# Mutating a nanobody against an acylphosphatase

The target was an acylphosphatase from Echinimonadaceae.

Target sequence: MSQAAFKGYISGLVQGVGFRFHTMQKAQQLYLNGYAENLADGRVCVYAEGEMNHLQNLVDWLEEGPPSAQVSTITVEWQEQIGIEGFDIR

Starting nanobody, numbered sequentially like the target: QVQLVESGGGLVQAGGSLRLSCAASRRTDDFFAMAWFRQAPGKEREFVAKIYWIGGSTTYGDSVKGRFTISRDKGKNTVYLQMDSLKPEDTAVYYCAAKGLTIERGPRGPYNYWGQGTQVTVSS

Here is the predicted structure of the unmutated complex.
Amino acid sequence: MSQAAFKGYISGLVQGVGFRFHTMQKAQQLYLNGYAENLADGRVCVYAEGEMNHLQNLVDWLEEGPPSAQVSTITVEWQEQIGIEGFDIR
Amino acid sequence: QVQLVESGGGLVQAGGSLRLSCAASRRTDDFFAMAWFRQAPGKEREFVAKIYWIGGSTTYGDSVKGRFTISRDKGKNTVYLQMDSLKPEDTAVYYCAAKGLTIERGPRGPYNYWGQGTQVTVSS
């Protein structure tokens, strides 16, 4: 089982709709560490690290997001893990 | 631009096997996943199988689980669908689809690239 990380940039109606909170809940269910943060340009940035299979499942979930969100685009950038404990909302 | 080209379809008797291929026109290191869908006359398009391009894990539709196997050869920019124990109900046009590392949600869903399809016909 391979360990990996990604940084995702989510565009759309994604701030002020509980996106970061629901991402944290999903990441916890998938045993993933990282963070979710609102960006000044209106996007959400998600960093996640853990098992590759679980990371891929998180990306699939982020394509839809929580019911109140309207995701238009997600860009995924695979990278090396940075060693975060837990999953923060920033 | 990426083009997906399916091949390997044809006529086969029930219980037989076919192997479908889908070649991408460009390197696929910017894909997130590739998948097979199928559509029988008068029915909605049905998910068949998905493979995550980098990690290689797979997901199958319930009607094909245990009989079909999706695989890929990253060096050939190709995804395969091995279809065993074929049934007349598997008769359909089979489509290859892909989504990249930039996934755009639109009316057509998250798969941005589609092939033209290849016919599979299973006689009883």
């Amino acid at each position: 089982m391979s360990q990996a990380a990604f940084k995702g940039y989510i565009s759309g109606l994604v701030q002020g709709v509980g996106f970061r909170f629901h991402t944290m809940q999903k990441a916890q269910q998938l045993y993933l560490n990282g963070y979710a943060e609102n960006l000044a340009d209106g996007r959400v940035c998600v960093y996640a690290e853990g098992e590759m299979n679980h990371l891929q499942n998180l990306v699939d979930w982020l394509e839809e997001g929580p019911p109140s969100a309207q995701v238009s685009t997600i860009t995924v950038e695979w990278q090396e893990q940075i060693g975060i404990e837990g999953f923060d909302i920033r | 631009q990426v083009q997906l080209v399916e091949s390997g379809g044809g006529l086969v008797q029930a219980g037989g096997s076919l192997r479908l291929s889908c070649a991408a026109s460009r390197r696929t290191d910017d894909f997130f996943a590739m998948a097979w869908f199928r559509q029988a006359p008068g029915k909605e398009r049905e998910f068949v199988a998905k493979i995550y391009w980098i990690g290689g894990s797979t997901t199958y539709g319930d009607s094909v689980k245990g009989r079909f196997t999706i695989s890929r050869d990253k060096g050939k920019n190709t995804v395969y669908l091995q279809m065993d124990s074929l049934k007349p109900e598997d008769t359909a046009v089979y489509y290859c689809a892909a989504k990249g590392l930039t996934i755009e949600r639109g009316p057509r869903g998250p798969y941005n690239y589609w092939g033209q399809g290849t016919q599979v016909t299973v006689s009883s």

All structures were modelled, and every gain, loss or preservation of binding was computed rather than measured.

## CDR3 and the target strand

The first design combined Gly55Leu in CDR2 with Leu101Ile in CDR3. Gly55 grazed target Met52 and Gln56, while Leu101 lay against target Val76 and hydrogen-bonded to it backbone to backbone. The pair was predicted to be severely damaging and was discarded. No reliable binding pose emerged, so crowding at 55 and altered branching at 101 both remained possible causes.

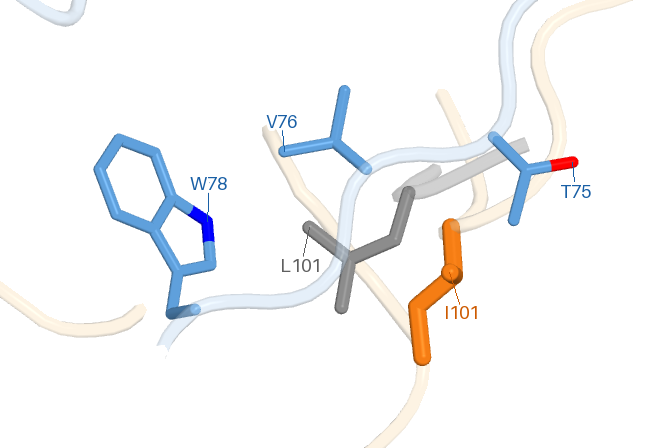
Leu101Ile beside target Thr75, Val76 and Trp78, with the old side chain gray, the new one orange and target residues blue. Here and below, any dashes link polar atoms that lie close in one sampled model; a bond that most other predictions lack is treated as absent in the text.

Ala33Ser changed a CDR1 residue with no lasting target contact, and Thr102Val removed a CDR3 hydroxyl that hydrogen-bonded to target Thr75. Computed binding went up, and this design became the parent sequence for further mutation. Ser33 stayed clear of the target, Val102 only brushed target Thr73, Ile74 and Thr75, and binder Ile103 lost its packing against Ile74. The contacts did not explain the gain.

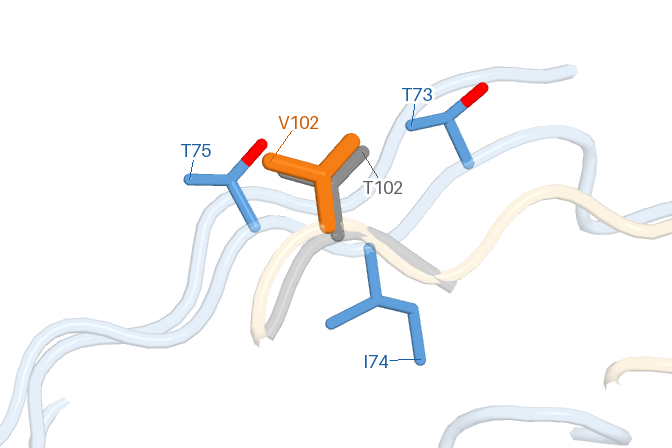
Thr102Val with target Thr73, Ile74 and Thr75.

## The helix face and its neighbors

Tyr52Asn, Ser57Ala and Leu101Gly came next. In CDR2, Tyr52 rested on target Gln56 and Asp60 and hydrogen-bonded to Asn57 and Asp60, while Ser57 bonded to target Asn53. Leu101 now covered target Trp78 as well as Val76. The design was predicted to bind far worse and was dropped. It had no dependable pose, plausibly because so much packing surface and hydrogen bonding vanished at once.

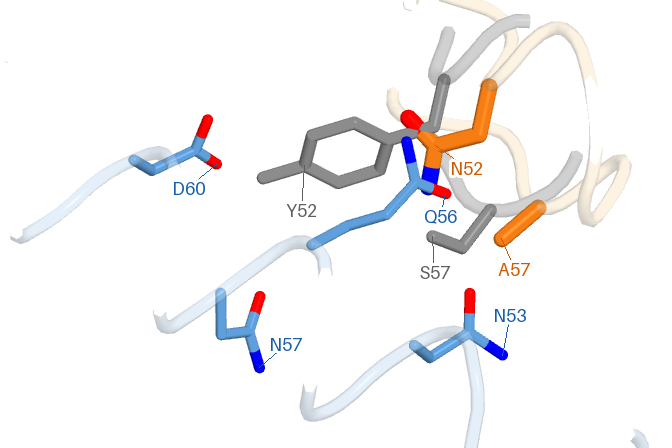
Tyr52Asn and Ser57Ala with target Asn53, Gln56, Asn57 and Asp60.

Another design paired Lys99Arg with the reversion Val102Thr, both in CDR3. Lys99 formed salt bridges to target Asp60 and Glu63, whereas Val102 skimmed the strand. It came out far behind in the prediction, leaving the parent unchanged. Thr102 regained its bond to target Thr75, but Arg99 kept only the bridge to Asp60, and binder Ile54 and Leu101 slipped off target Trp78. Arginine's broader head may have fitted poorly despite preserving the charge.

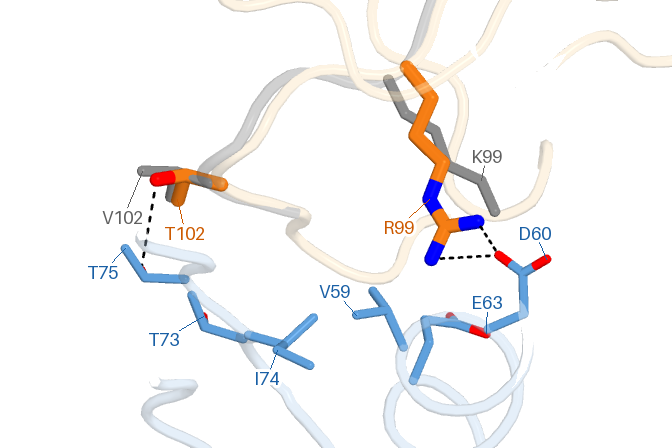
Lys99Arg and Val102Thr with target Val59, Asp60, Glu63, Thr73, Ile74 and Thr75.

Phe32Leu in CDR1 was tried with Trp53His in CDR2. Phe32 nestled against target Gln56, Val59 and Trp78, and Trp53 just reached Gln56. The design scored below the parent in the prediction and was set aside. Leu32 touched target Val76 and Trp78 but left the helix, His53 had no persistent contact, and binder Leu101 lost Trp78. A ring at 32 may span helix and strand better than leucine does.

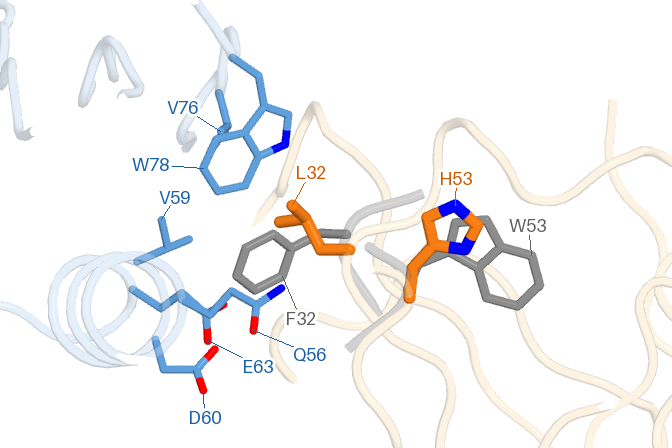
Phe32Leu and Trp53His with target Gln56, Val59, Asp60, Glu63, Val76 and Trp78.

Ile54Lys replaced a CDR2 residue leaning on target Trp78, and Val102Thr again replaced the loosely touching valine. Together they were predicted to be advantageous, and both entered the parent sequence. Lys54 reached target Met52 as well as Trp78, probably using the hydrocarbon part of its long side chain. Thr102 bonded to target Thr75, binder Ile103 settled back onto target Ile74, and the binder's Gly55 backbone bonded to target Gln56. Either mutation could have helped, but the result cast suspicion on Arg99, the earlier partner of Val102Thr.

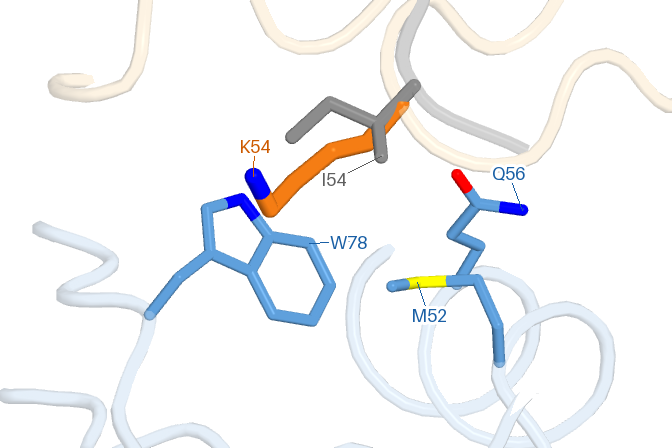
Ile54Lys with target Met52, Gln56 and Trp78.

## Aromatic residues against the helix

Phe32Ile, Tyr52Asn and Ile103Ser were made together. The two rings sat along the target helix around Gln56, while Ile103 in CDR3 packed against target Glu63 and Ile74 and paired backbones with Ile74. Computed binding fell steeply, and the parent was retained. The model found no convincing pose, perhaps because the smaller side chains left gaps across the interface.

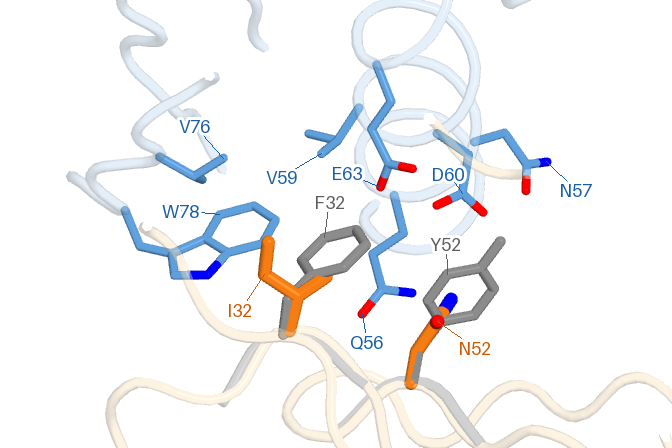
Phe32Ile and Tyr52Asn, laid onto the parent's pose, with target Gln56, Asn57, Val59, Asp60, Glu63, Val76 and Trp78.

Phe32Tyr added a hydroxyl to the ring touching target Gln56, Val59 and Trp78, and Gly106Arg changed a CDR3 residue with no regular contact. The pair was predicted to be tolerated, without a gain, and was not adopted. Tyr32 still packed on Val59 and Trp78 and hydrogen-bonded to target Asp60 and the Gln56 backbone, while Arg106 found no partner. Binder Ser57 gained a bond to Gln56, but other binder-to-target links disappeared: Tyr52 to Asn57, Gly55 to Gln56 and Lys99 to Asp60. Gains and losses may have cancelled.

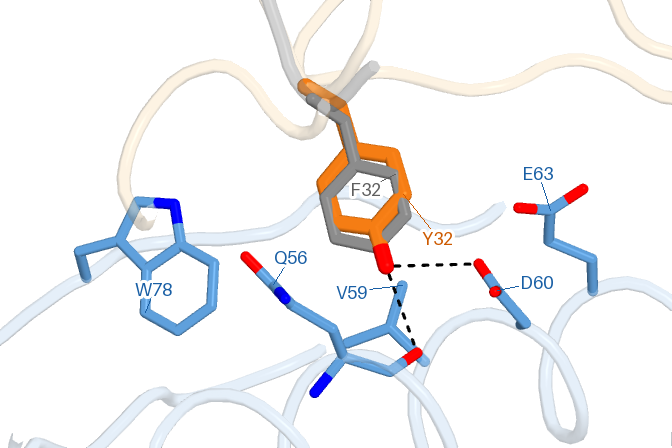
Phe32Tyr with target Gln56, Val59, Asp60, Glu63 and Trp78.

Tyr52Phe, Ser57Asn and Ile103Gly altered the residues bonded to target Asn57 and Asp60, to Asn53, and to Ile74, respectively. This design was predicted to bind much worse and was rejected, with no trustworthy pose to inspect. Phenylalanine lacks the hydroxyl that bonded to the helix, and glycine offers no side chain for packing, but the mutations' separate costs were unknown.

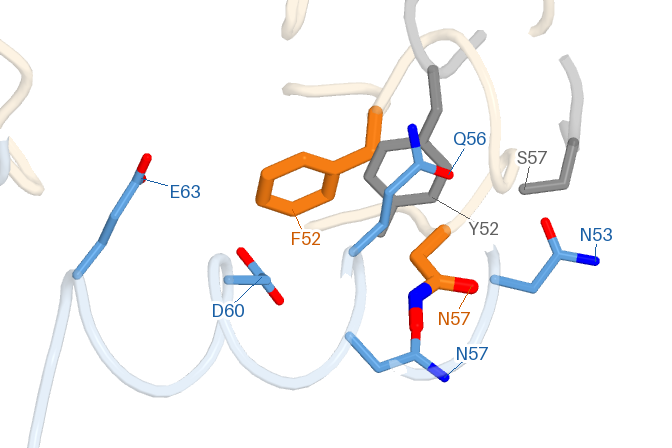
Tyr52Phe and Ser57Asn with target Asn53, Gln56, Asn57, Asp60 and Glu63.

Phe32Tyr returned at the Gln56, Val59 and Trp78 patch of the target, now with Asp29Glu in CDR1 and Asn112Gly in CDR3, whose original residues had no stable contacts. The design came out ahead in the prediction and became the parent sequence. Tyr32 again bonded to target Asp60 and the Gln56 backbone, and binder Ser57 to Gln56. Binder Tyr52 again let go of target Asn57, and Lys99 of Asp60. Glu29 and Gly112 stayed off the target, so the difference from the earlier Phe32Tyr design may have reflected indirect effects on the loops or the absence of Arg106.

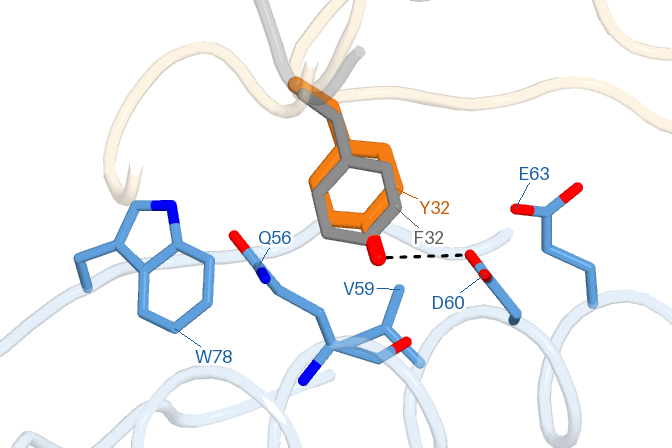
Phe32Tyr with target Gln56, Val59, Asp60, Glu63 and Trp78.

## The rim near Ser72 and Thr73

Glu104Asp shortened a CDR3 side chain that grazed target Ser72 and Thr73, and Gly106Arg again replaced the noncontacting glycine. Computed binding went down, so neither was kept. Asp104 touched the same residues just as lightly, and Arg106 engaged nothing consistently. With the contacts offering no explanation, one possibility was that the loop needed glycine's backbone freedom.

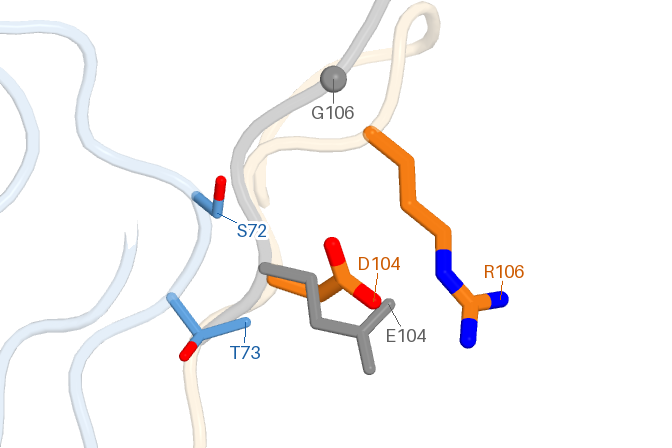
Glu104Asp and Gly106Arg with target Ser72 and Thr73.

The same Glu104Asp mutation at the strand's edge was then combined with Arg108Glu, which reversed a CDR3 charge lacking any steady target partner. Computed binding held about level, and the parent stood. Asp104 now hydrogen-bonded to target Thr73, while Glu108 remained unengaged. The comparison pointed toward Arg106 as the previous design's liability.

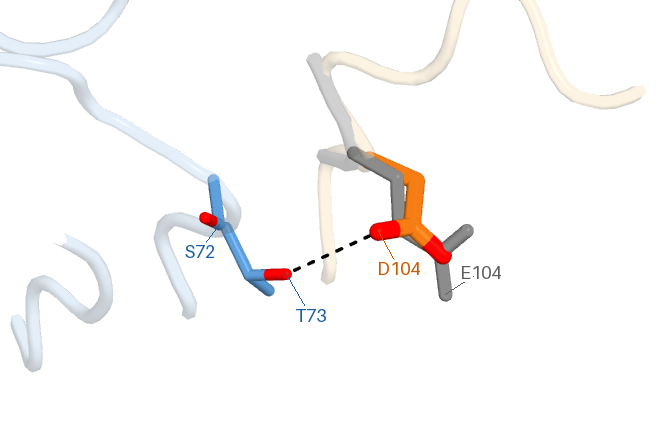
Glu104Asp with target Ser72 and Thr73.

## Around Trp78 and along the strand

Tyr32Phe removed the hydroxyl from the residue bonded to target Gln56 and Asp60, and Lys54Phe put a ring where lysine lay on target Met52 and Trp78. The combination was predicted to be damaging and was not retained. Phe54 kept those packing partners and binder Lys99 recovered its bridge to Asp60, but Phe32 could only pack. That fitted a useful role for the tyrosine hydroxyl, although Phe54 might also have carried a cost.

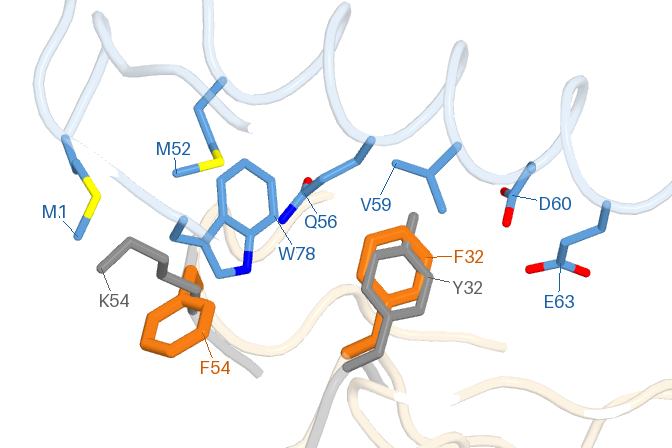
Tyr32Phe and Lys54Phe with target Met1, Met52, Gln56, Val59, Asp60, Glu63 and Trp78.

Gly55Glu and Leu101Phe enlarged the glycine near target Met52 and Gln56 and the leucine seated on target Val76. The design scored far below the parent in the prediction and was abandoned. Glu55 pressed against Met52, and binder Ser57 lost its bond to target Asn53. Phe101 preserved the backbone bond to Val76 but packed on target Trp78 instead. As in the first design, either position may have had little room for a different shape.

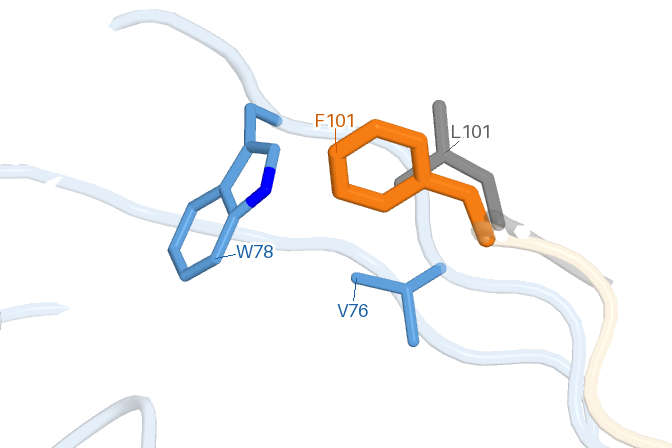
Leu101Phe with target Val76 and Trp78.

Lys54Glu reversed the charge over target Met52 and Trp78, alongside Glu104Asp at the light contact with target Ser72 and Thr73. These mutations were predicted to be tolerated, but did not displace the parent. Glu54 kept the packing and added a backbone bond to target Gln56, which binder Ser57 released, while Asp104 bonded to Thr73. Charge at 54 therefore seemed to matter little.

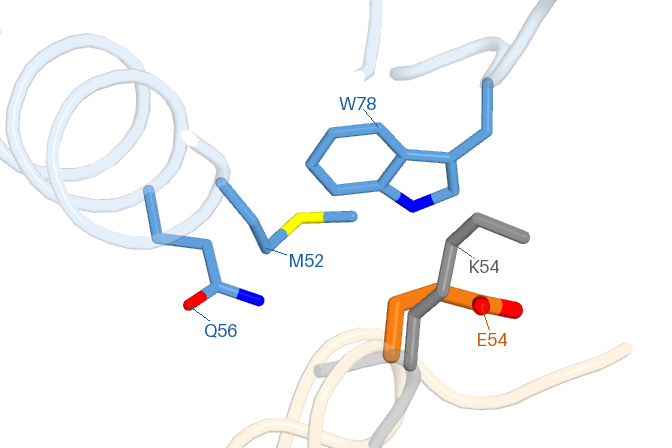
Lys54Glu with target Met52, Gln56 and Trp78.

Tyr52Phe, Leu101Val and Arg105Gly were tested together. Tyr52 bonded to target Asp60, and Leu101 sat on target Val76. Arg105 in CDR3 formed a salt bridge with target Glu64, lay against Glu63, Val71 and Ser72, and bonded to the Glu63 and Ser72 backbones. Computed binding dropped sharply, and the design went no further. No credible pose remained, plausibly because contacts with both helix and strand were stripped away.

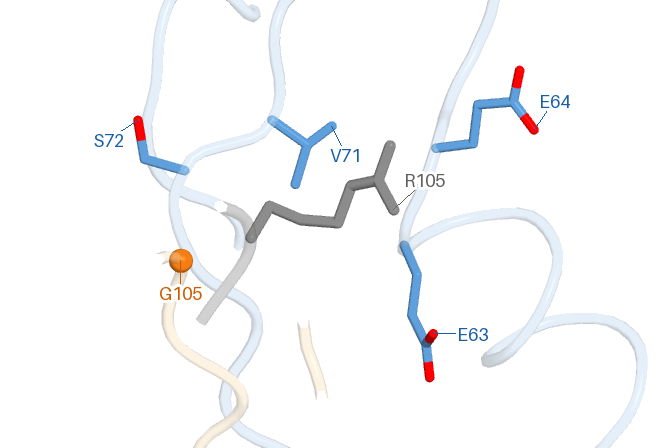
Arg105Gly with target Glu63, Glu64, Val71 and Ser72.

## The edges of CDR2 and CDR3

Lys54Pro, Glu104Asp and Pro107Asp changed the lysine on target Met52 and Trp78, the glutamate skimming target Ser72 and Thr73, and a CDR3 proline without lasting contacts. The design was predicted to bind worse, so the parent stayed. Pro54 retained the packing, Asp104 bonded to Thr73, and Asp107 found no partner. These contacts did not account for the loss, but adding one proline and removing another may have disturbed the loops.

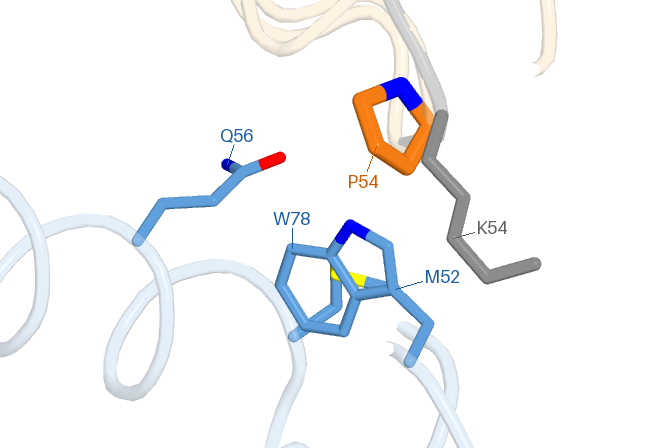
Lys54Pro with target Met52, Gln56 and Trp78.

Lys50Asn replaced a CDR2 residue salt-bridged to target Asp60, and Glu104Tyr placed a ring at the faint contact with target Ser72 and Thr73. The design came out about even in the prediction and was not carried forward. Asn50 lost touch with the target, while Tyr104 packed against Thr73. Either the bridge was dispensable or the new packing made up for it.

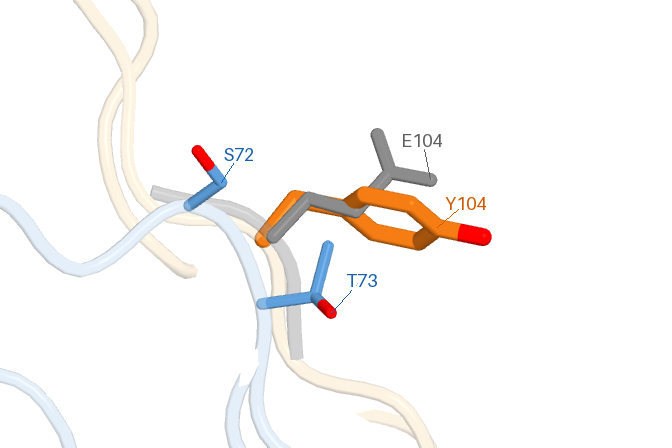
Glu104Tyr with target Ser72 and Thr73.

## What the target wants from a binder

The best design carried Asp29Glu, Phe32Tyr, Ala33Ser, Ile54Lys and Asn112Gly, with Thr102 restored. It was predicted to bind far better than the starting nanobody, with a confidently modelled interface.

Final sequence: QVQLVESGGGLVQAGGSLRLSCAASRRTEDFYSMAWFRQAPGKEREFVAKIYWKGGSTTYGDSVKGRFTISRDKGKNTVYLQMDSLKPEDTAVYYCAAKGLTIERGPRGPYGYWGQGTQVTVSS

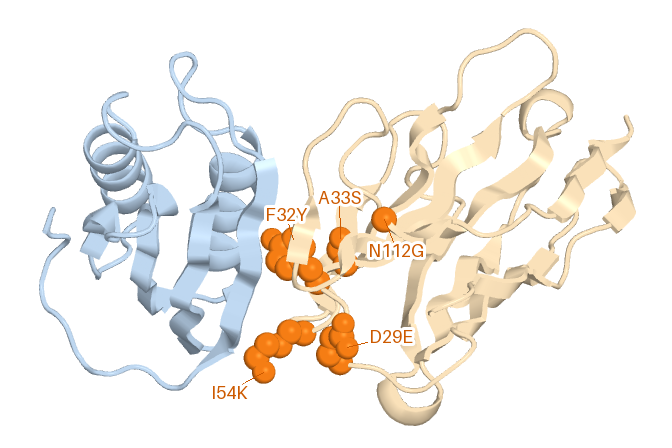
The whole final complex, with the target pale blue, the binder pale orange and side chains differing from the start as orange spheres.

Against the target's acidic helix, the predictions favored hydroxyl-bearing rings at binder positions 32 and 52, able both to pack and to bond to target Asp60. They also favored a small polar Ser57 beside target Asn53 and Gln56, Lys99 facing target Glu63, and the long, positive Arg105 reaching target Glu64.

Along the strand, they favored backbone pairing through binder residues 101, 103 and 105, with hydrophobic Leu101 and Ile103 covering target Val76 and Ile74. Binder position 54 accepted either charge while packing on target Met52 and Trp78, and positions 50, 102, 104 and 108 also showed some latitude.

The predictions argued against replacing binder Tyr52 or Leu101, shrinking Ile103 or Arg105, losing the ring at 32, putting arginine at 99, or enlarging Gly55 or Gly106. Because every design combined mutations, these preferences were inferred from combinations rather than established one residue at a time.